# Fitting a minibinder to a bacterial endonuclease domain

The target is an endonuclease domain-containing protein from Pseudomonadota: MAAPRRARAKRMRREPTEAEKLFWWEIRDRRLEGHKFKRQYLVAGYIADFVCLERKLIIELDGGQHSETTEYDAKRSADLQVHGFRVLRIWNAEIFKNMEGVIDAVLAELGSSSPSPSP

The starting binder has 79 residues: QPFNYFGDFSEKDFAALRKRVQRMMKDVKRELGRGYDEDDDDEDDEDEMSPEEMLKFLKKFMQEMWKEYEKRLEARRRQ

The two are predicted to dock like this:
């Protein structure tokens, strides 16, 4: 009865938001200094909006409406950090108003040689 | 109320975003003309938005942005 893993992953995939589409176009195809990003990618049991596996950087876009608890977010971040990932959270409004600043922040994180403590 | 990504946008914010979207559309059209053929990229074929899909999105996004801008201009004239 349980669906295969492929079916479950497919069901968890969601339609990208407008901010996600704009951001993806800026970072896809190694456009950010040759770094490869994947979108809607499963990492440590969580689906990441965007991830650079080489640098272990996850980028999450946030619409400002939080239906998830602060406790869930903290556990998610801790789990990802145990696996060596850093999580950069970006407000959708920054995508629309200040994409240049967003890209600068991403590039700064990509240049970091060690994971920082959580944000 | 549909998801007003344009919340506190000033006139400068609209202009900057419009300019960026126009630049993105030119970039997408360049990819379409350059040989987007069946072999886009290495391992992103599963969820990759095609240049065609991206162009359609950008055109629609530009229309939505323009409608919001016009709505705000109309509201200002009525004050």
């Amino acid at each position: 009865m349980a669906a295969p893993r492929r079916a479950r992953a497919k069901r968890m995939r969601r339609e990208p938001t407008e901010a996600e589409k704009l951001f993806w176009w800026e970072i896809r195809d190694r456009r950010l200094e040759g770094h490869k990003f994947k979108r809607q990618y499963l990492v440590a049991g969580y689906i990441a909006d965007f991830v650079c596996l080489e640098r272990k950087l996850i980028i999450e876009l946030d619409g400002g409406q939080h239906s998830e608890t602060t406790e869930y977010d903290a556990k998610r971040s801790a789990d990802l950090q145990v696996h060596g990932f850093r999580v950069l959270r970006i407000w959708n409004a920054e995508i629309f108003k200040n994409m240049e600043g967003v890209i600068d922040a991403v590039l700064a994180e990509l240049g970091s040689s060690s994971p920082s403590p959580s944000p | 109320q549909p998801f007003n990504y344009f919340g506190d946008f000033s006139e400068k914010d609209f202009a900057a975003l419009r300019k960026r979207v126009q630049r993105m559309m030119k970039d997408v059209k360049r990819e379409l003309g350059r040989g987007y053929d069946e072999d886009d990229d290495d391992e992103d074929d599963e969820d990759e938005m095609s240049p065609e899909e991206m162009l359609k999105f950008l055109k629609k996004f530009m229309q939505e942005m323009w409608k919001e801008y016009e709505k705000r201009l109309e509201a200002r004239r009525r004050q």

The site centers on the target's helices, where Leu22, Trp25, Phe96 and Met99 offer nonpolar surface among charged Glu18, Lys21, Glu26 and Lys97. Nearby target loops and strands add basic residues, including Arg13, Arg31 and Arg39. The binder brings three helices and a long acidic loop.

All structures and binding effects here come from computation, not experiment. Mutated residues are always the binder's, and their contact partners the target's. Each design is compared with the parent sequence, the best so far.

## The helical face

Problem: Which way does predicted affinity move with D8E/D39A/E74A? Asp8 grazes the target's Lys97, while Asp39 and Glu74 have no lasting partners.

Solution: It stays about level, so the parent remains. The longer Glu8 forms a salt bridge and a backbone hydrogen bond with Lys97, but exposed charge pairs often add little because they compete with water.

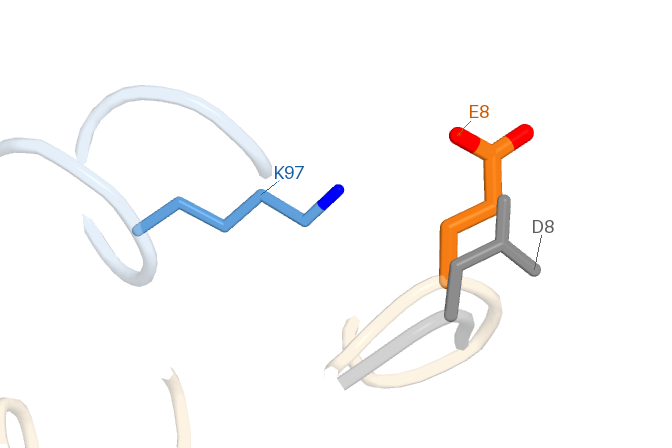
D8E beside the target's Lys97, with the old side chain gray, the new one orange and target residues blue. The close-ups each come from a single predicted structure, whose polar contacts are dashed; a bond that most other predictions lack is treated as absent in the text.

Problem: Is L17Y/P51V/F57I worth synthesizing for tighter binding? Leu17 rests against the target's Phe96, Pro51 against Trp25, and Phe57 across Glu18, Lys21 and Leu22.

Solution: No, it is predicted to bind far worse. Tyr17 and Val51 keep their partners, but Ile57 reaches only Lys21 and the binder repositions. Isoleucine may be too short to replace the broad ring.

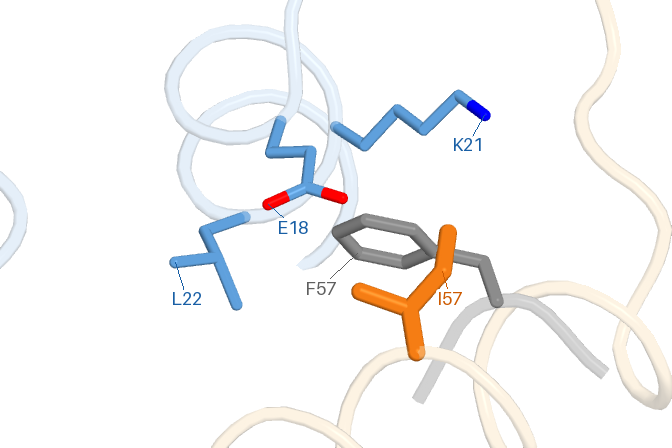
F57I with the target's Glu18, Lys21 and Leu22.

Problem: Is R20Y/E31L/E48D/L58F a stronger or weaker binder than the parent? Arg20 pairs with the target's Glu26 and touches Met99, while Glu31 meets Trp25 and pairs with Arg28 and Arg31. Glu48 hydrogen-bonds to Trp24, and Leu58 skims Leu22.

Solution: Weaker, by prediction. Asp48 adds a salt bridge to Arg39, and Phe58 meets Leu22 and Trp25. Tyr20 still hydrogen-bonds to Glu26, but the salt bridges from positions 20 and 31 are gone, which may outweigh the gains.

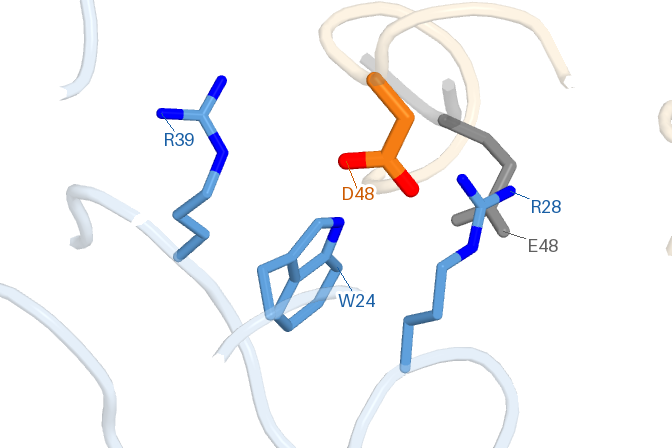
E48D with the target's Trp24, Arg28 and Arg39.

Problem: Where does computed affinity go with Y5P/D13E/D42P? Tyr5 lies against the target's Phe96 and Asp13 against Lys97, while Asp42 brushes Lys36.

Solution: Essentially nowhere, and the parent stands. Glu13 keeps Lys97, while neither proline holds a contact. The Tyr5 ring seems dispensable here.

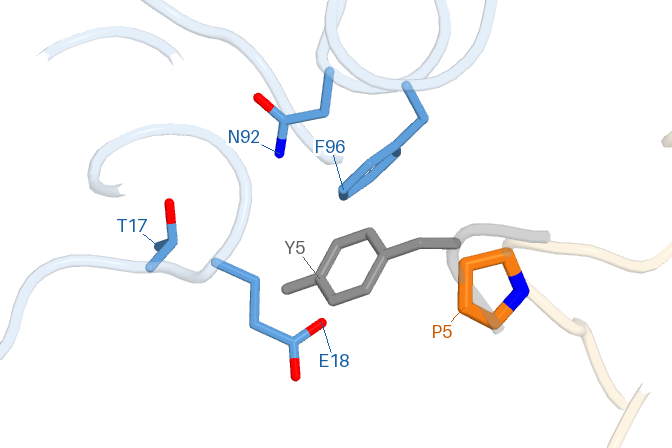
Y5P near the target's Glu18, Asn92 and Phe96.

Problem: Does Y5F/D8E/F61N merit synthesis? Tyr5 meets the target's Phe96, Asp8 grazes Lys97, and Phe61 in helix 3 spans Glu18, Leu22 and Phe96.

Solution: No, predicted binding is much weaker. Phe5 loses its contact, Glu8 pairs with Lys97, and Asn61 only skims Glu18. Earlier designs tolerate D8E and the loss of Tyr5, so the likeliest cause is a small polar residue leaving Leu22 and Phe96 less covered.

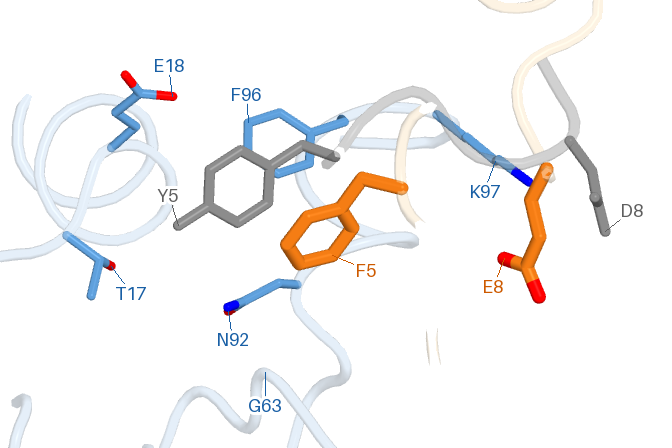
Y5F and D8E with target residues including Glu18, Phe96 and Lys97.

Problem: How does D13L/L17A/E43P/F57S compare with the parent? Asp13 touches the target's Lys97, Leu17 touches Phe96, Glu43 is free, and Phe57 covers Glu18, Lys21 and Leu22.

Solution: It is modelled as far weaker. Ala17 still meets Phe96, but Leu13 and the binder's Phe9 leave the target. Ser57 offers only a hydrogen bond to Lys21, probably poor payment for the lost nonpolar surface.

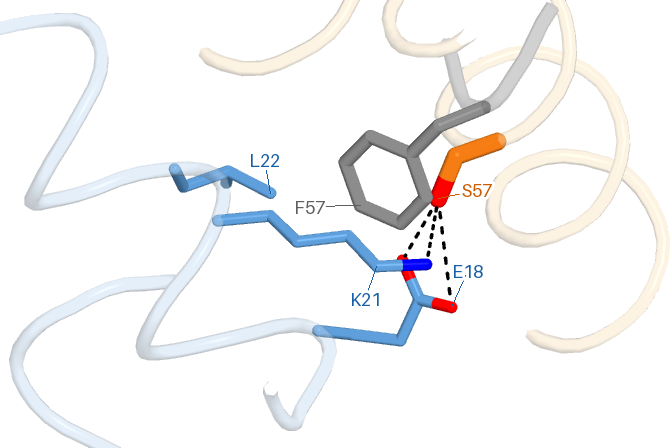
F57S with the target's Glu18, Lys21 and Leu22.

Problem: Which way does D27R/M49S/F61D move predicted affinity? Asp27 hydrogen-bonds to the target's Trp25 and pairs with Arg31. Met49 leans on Lys21, and Phe61 on Glu18, Leu22 and Phe96.

Solution: Sharply downward, with no reliable arrangement of the complex to inspect. Charge repulsion is plausible, with Arg27 near the target's Arg31 and Asp61 near Glu18.

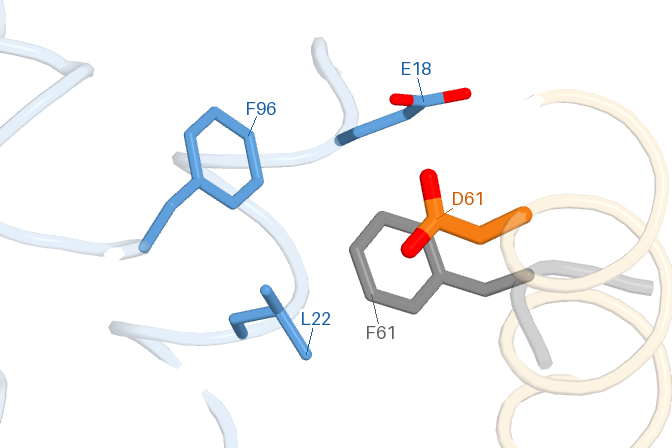
F61D with the target's Glu18, Leu22 and Phe96.

## Around the target's Trp25 and Arg39

Problem: Is M24Y/V28L/E48W/M54L worth making? Met24, Val28 and Met54 surround the target's Trp25, with Met24 also touching Leu22. Glu48 hydrogen-bonds to Trp24.

Solution: No, it is expected to bind far worse. Trp48 spreads over a patch including the target's Pro16, Trp24 and Phe50, and Tyr24 hydrogen-bonds to Glu26. But the binder shifts and its Asp27 loses both partners, so the added bulk may disturb the fit.

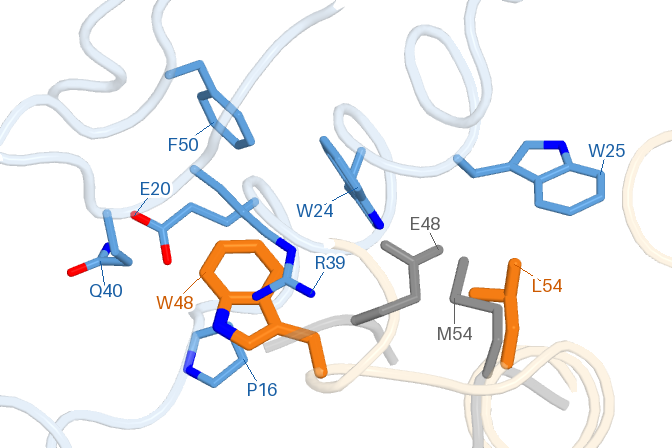
E48W and M54L with target residues including Trp24, Trp25, Arg39 and Phe50.

Problem: Is D39A/E48A/P51H/M54F stronger or weaker than the parent? Asp39 is free, Glu48 bonds to the target's Trp24, and Pro51 and Met54 lie against Trp25.

Solution: Stronger, by prediction, and it becomes the parent sequence. Ala48 gives up Trp24 and the binder's Asp27 loses its bonds, but His51 keeps Trp25 and Phe54 covers both Trp25 and Lys21. The binder's Asp45 also gains a salt bridge to the target's Arg13. Rings against the tryptophan may help, though no mutation is tested alone.

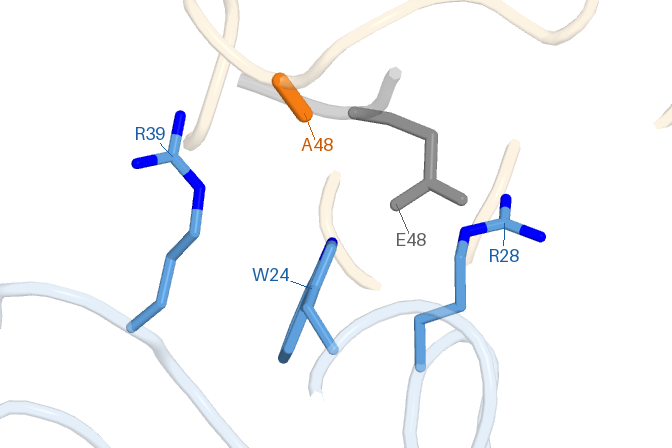
E48A with the target's Trp24, Arg28 and Arg39.

Problem: What happens to computed affinity with D45N/F54W/F61R? Asp45 pairs with the target's Arg13 and Arg39. Phe54 covers Lys21 and Trp25, and Phe61 covers Glu18, Leu22 and Phe96.

Solution: It drops steeply. Neutral Asn45 loses its salt bridges, and Trp54 reaches Trp24 while the binder's His51 leaves Trp25. Arg61 pairs with Glu18 but abandons Leu22 and Phe96, suggesting that a matched charge cannot replace nonpolar cover.

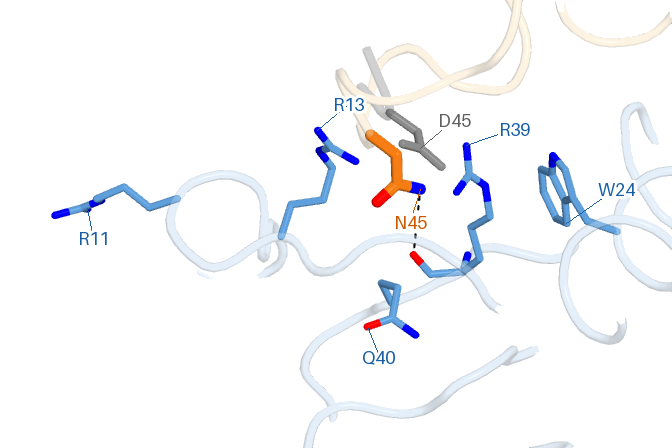
D45N with target residues including Arg13 and Arg39.

Problem: Should D8E/V28A/D47G be synthesized for tighter binding? Asp8 pairs with the target's Lys97, Val28 touches Trp25, and Asp47 has a backbone hydrogen bond with Arg39.

Solution: Probably not; predicted binding looks unchanged, and the parent stays. Glu8 makes a backbone bond with Lys97, and Ala28 still reaches Trp25. Gly47 keeps the bond to Arg39, which evidently needs no side chain.

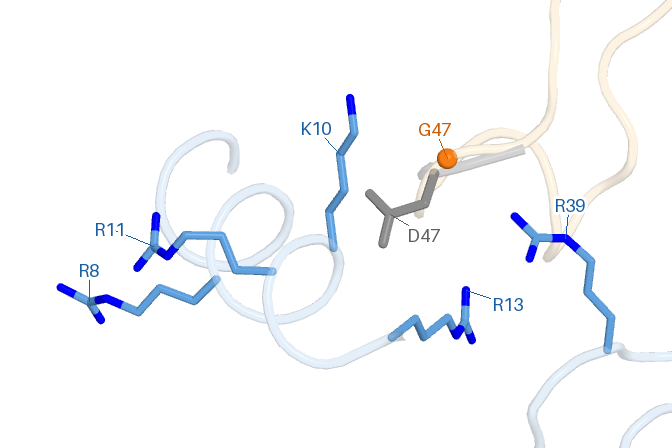
D47G with target residues including Lys10, Arg13 and Arg39.

Problem: Is D41Y/D45F/F57L stronger or weaker than the parent? Asp41 bonds with the target's Arg30 and Lys36, Asp45 pairs with Arg13 and Arg39, and Phe57 spans Glu18, Lys21 and Leu22.

Solution: Far weaker in the prediction. The binder moves, neither new ring finds a partner, and Leu57 holds only Lys21. Lost charge pairing and thinner packing probably both contribute.

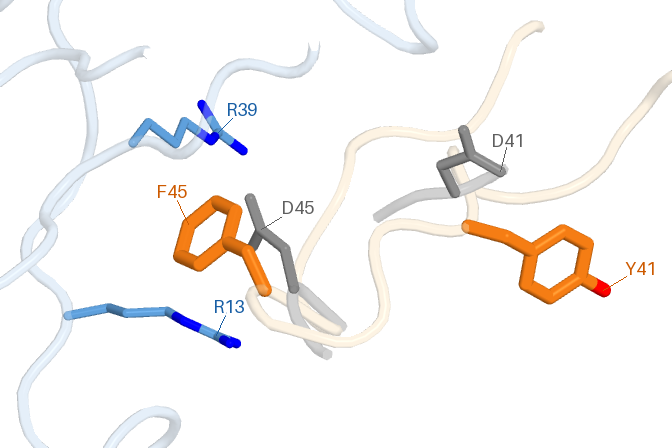
D41Y and D45F with the target's Arg13 and Arg39, the old binder laid onto the new pose.

## The Phe96 edge and the acidic loop

Problem: Which way does predicted affinity move with F9L/D13Q/D40P? Phe9 lies against the target's Phe96 and Lys97, and Asp13 pairs with Lys97. Asp40 pairs with Arg28 but sits near the like-charged Asp29.

Solution: Upward, making this the new parent sequence. Leu9 keeps both partners, and Gln13 stays against Lys97 without a salt bridge. Pro40 removes a negative charge beside Asp29 and may stiffen the loop, though the contacts do not clearly explain the gain.

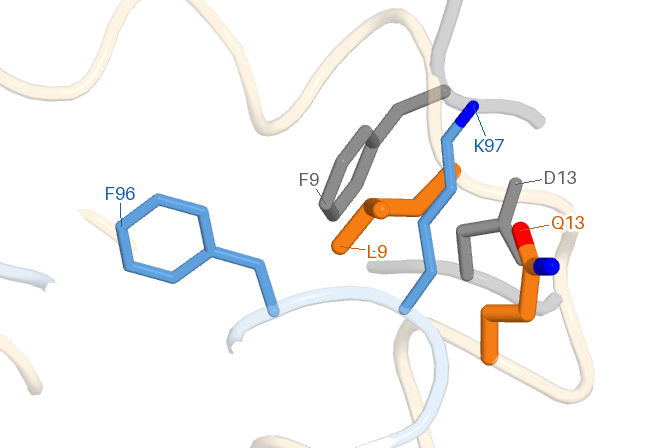
F9L and D13Q with the target's Phe96 and Lys97.

Problem: Is D44E/D45L/L58A worth synthesizing? Asp44 brushes the target's Lys38, Asp45 pairs with Arg39, and Leu58 skims Leu22.

Solution: No, it is predicted to bind worse. None of the new residues holds a contact, and as the binder shifts, its His51 leaves Trp25. Losing the Arg39 salt bridge is one plausible cause; a gap left by Ala58 is another.

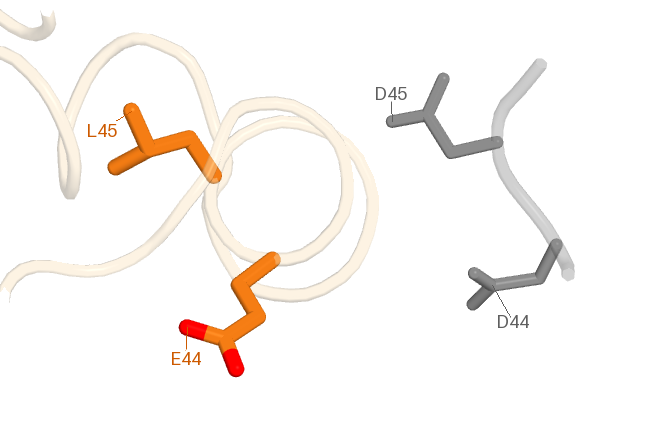
D44E and D45L, the old binder laid onto the new pose, with no target residue close enough to draw.

Problem: How does P2H/Y5L/V28L/D41Q compare with the parent? Tyr5 now hydrogen-bonds to the target's Glu18 and touches Phe96, and Val28 meets Trp25. Pro2 grazes Glu18, and Asp41 grazes Lys36.

Solution: It is modelled as weaker. Leu5 keeps Phe96 and Leu28 keeps Trp25, but the binder's positions 2, 3 and 5 all leave Glu18. Since Tyr5 is dispensable in an earlier parent, crowding by Leu28 is also possible.

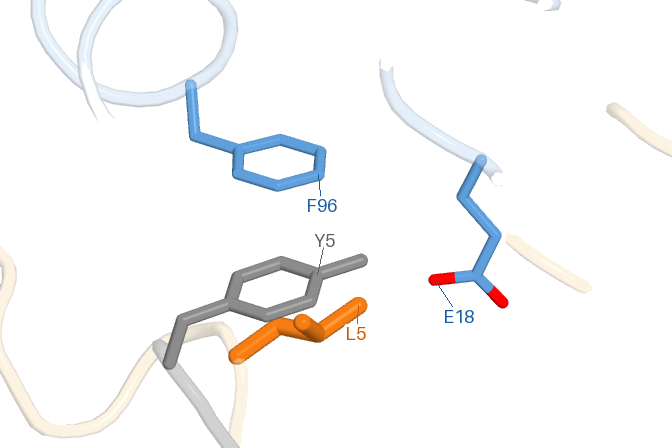
Y5L with the target's Glu18 and Phe96.

Problem: Where does computed affinity go with L9M/R20E/D44G/D47F? Leu9 touches the target's Phe96 and Lys97, while Arg20 pairs with Glu26 and touches Met99. Asp44 brushes Lys38, and Asp47 has its backbone bond with Arg39.

Solution: Far downward. Met9 keeps its partners, and Phe47 gains contacts from the target's Arg13 through Pro16. Glu20, however, faces Glu26 with the same charge and loses Met99, the likeliest problem.

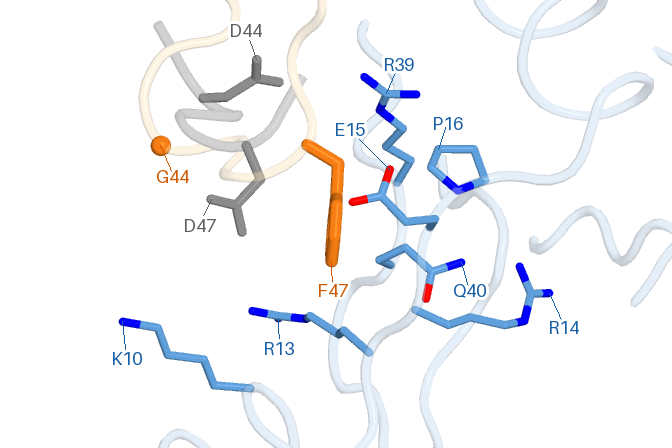
D47F and D44G with target residues including Arg13, Pro16 and Arg39.

## The Leu22 patch

Problem: Does L17H/F54L/F57Q merit synthesis? Leu17 touches the target's Phe96, Phe54 covers Lys21 and Trp25, and Phe57 covers Glu18, Lys21 and Leu22.

Solution: No, predicted binding is far worse, and no trustworthy complex emerges. The central face probably loses too much nonpolar surface at once.

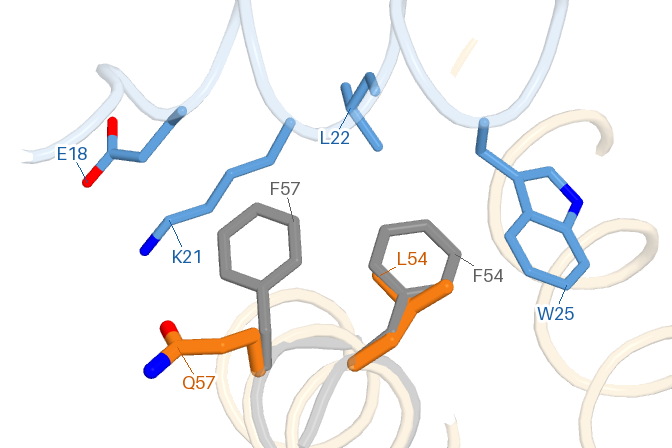
F57Q and F54L with the target's Glu18, Lys21, Leu22 and Trp25, the variant laid onto the parent's pose.

Problem: Is Y5M/V28M/P40T/F57L stronger or weaker than the parent? Tyr5 meets the target's Glu18 and Phe96, Val28 meets Trp25, Pro40 skims Asp29, and Phe57 spans Glu18, Lys21 and Leu22.

Solution: Much weaker, by prediction. Met5 and Met28 keep nonpolar contacts, but the binder shifts and its loop releases Arg39. Leu57 misses Leu22, like the other modelled replacements there, which again points to the missing ring.

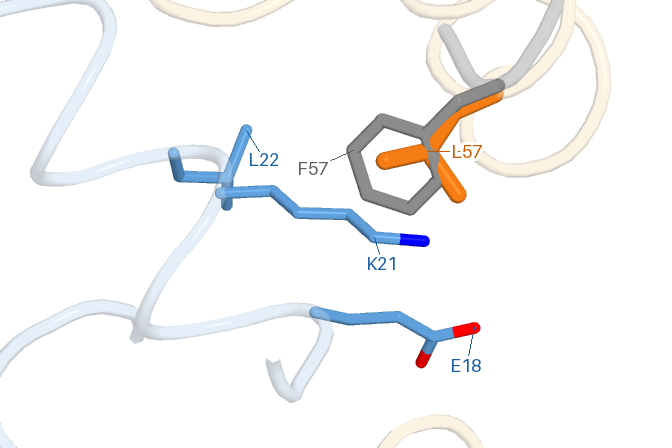
F57L with the target's Glu18, Lys21 and Leu22.

## What this target wants

The best design carries F9L/D13Q/D39A/D40P/E48A/P51H/M54F and is predicted to bind better than the start, with a confidently modelled interface: QPFNYFGDLSEKQFAALRKRVQRMMKDVKRELGRGYDEAPDDEDDEDAMSHEEFLKFLKKFMQEMWKEYEKRLEARRRQ

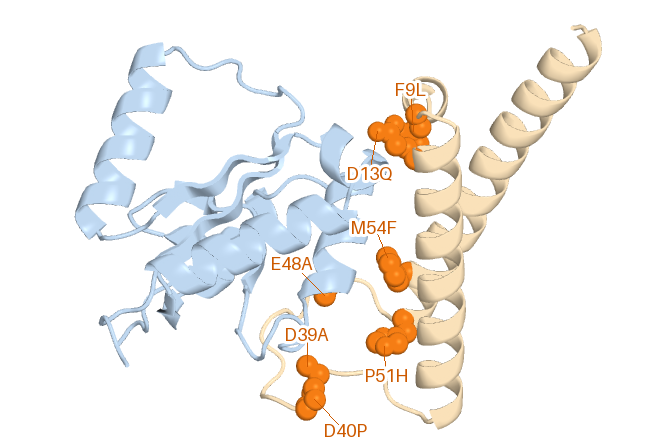
The final complex, with the target pale blue, the binder pale orange and side chains that differ from the start as orange spheres.

The predictions favor phenylalanine at binder positions 57 and 61, covering the target's Leu22 along with Lys21 and Phe96. Every design replacing either ring fares far worse, though always alongside other mutations. Around the target's Trp25, they favor His51 and Phe54 with Met24 and a small residue at 28. Nonpolar Leu9 and Leu17 suit the target's Phe96.

At the edges, they favor binder Arg20 opposite the target's Glu26, and binder Asp45 beside the target's Arg39. Binder position 47 can hold Arg39 through backbone alone, and salt bridges to the target's Lys97 appear optional.

They disfavor smaller or polar residues at 57, polar or charged ones at 61, and an acid at 20. Large rings added to the acidic loop appear only in designs predicted to bind much worse, even when they make new contacts.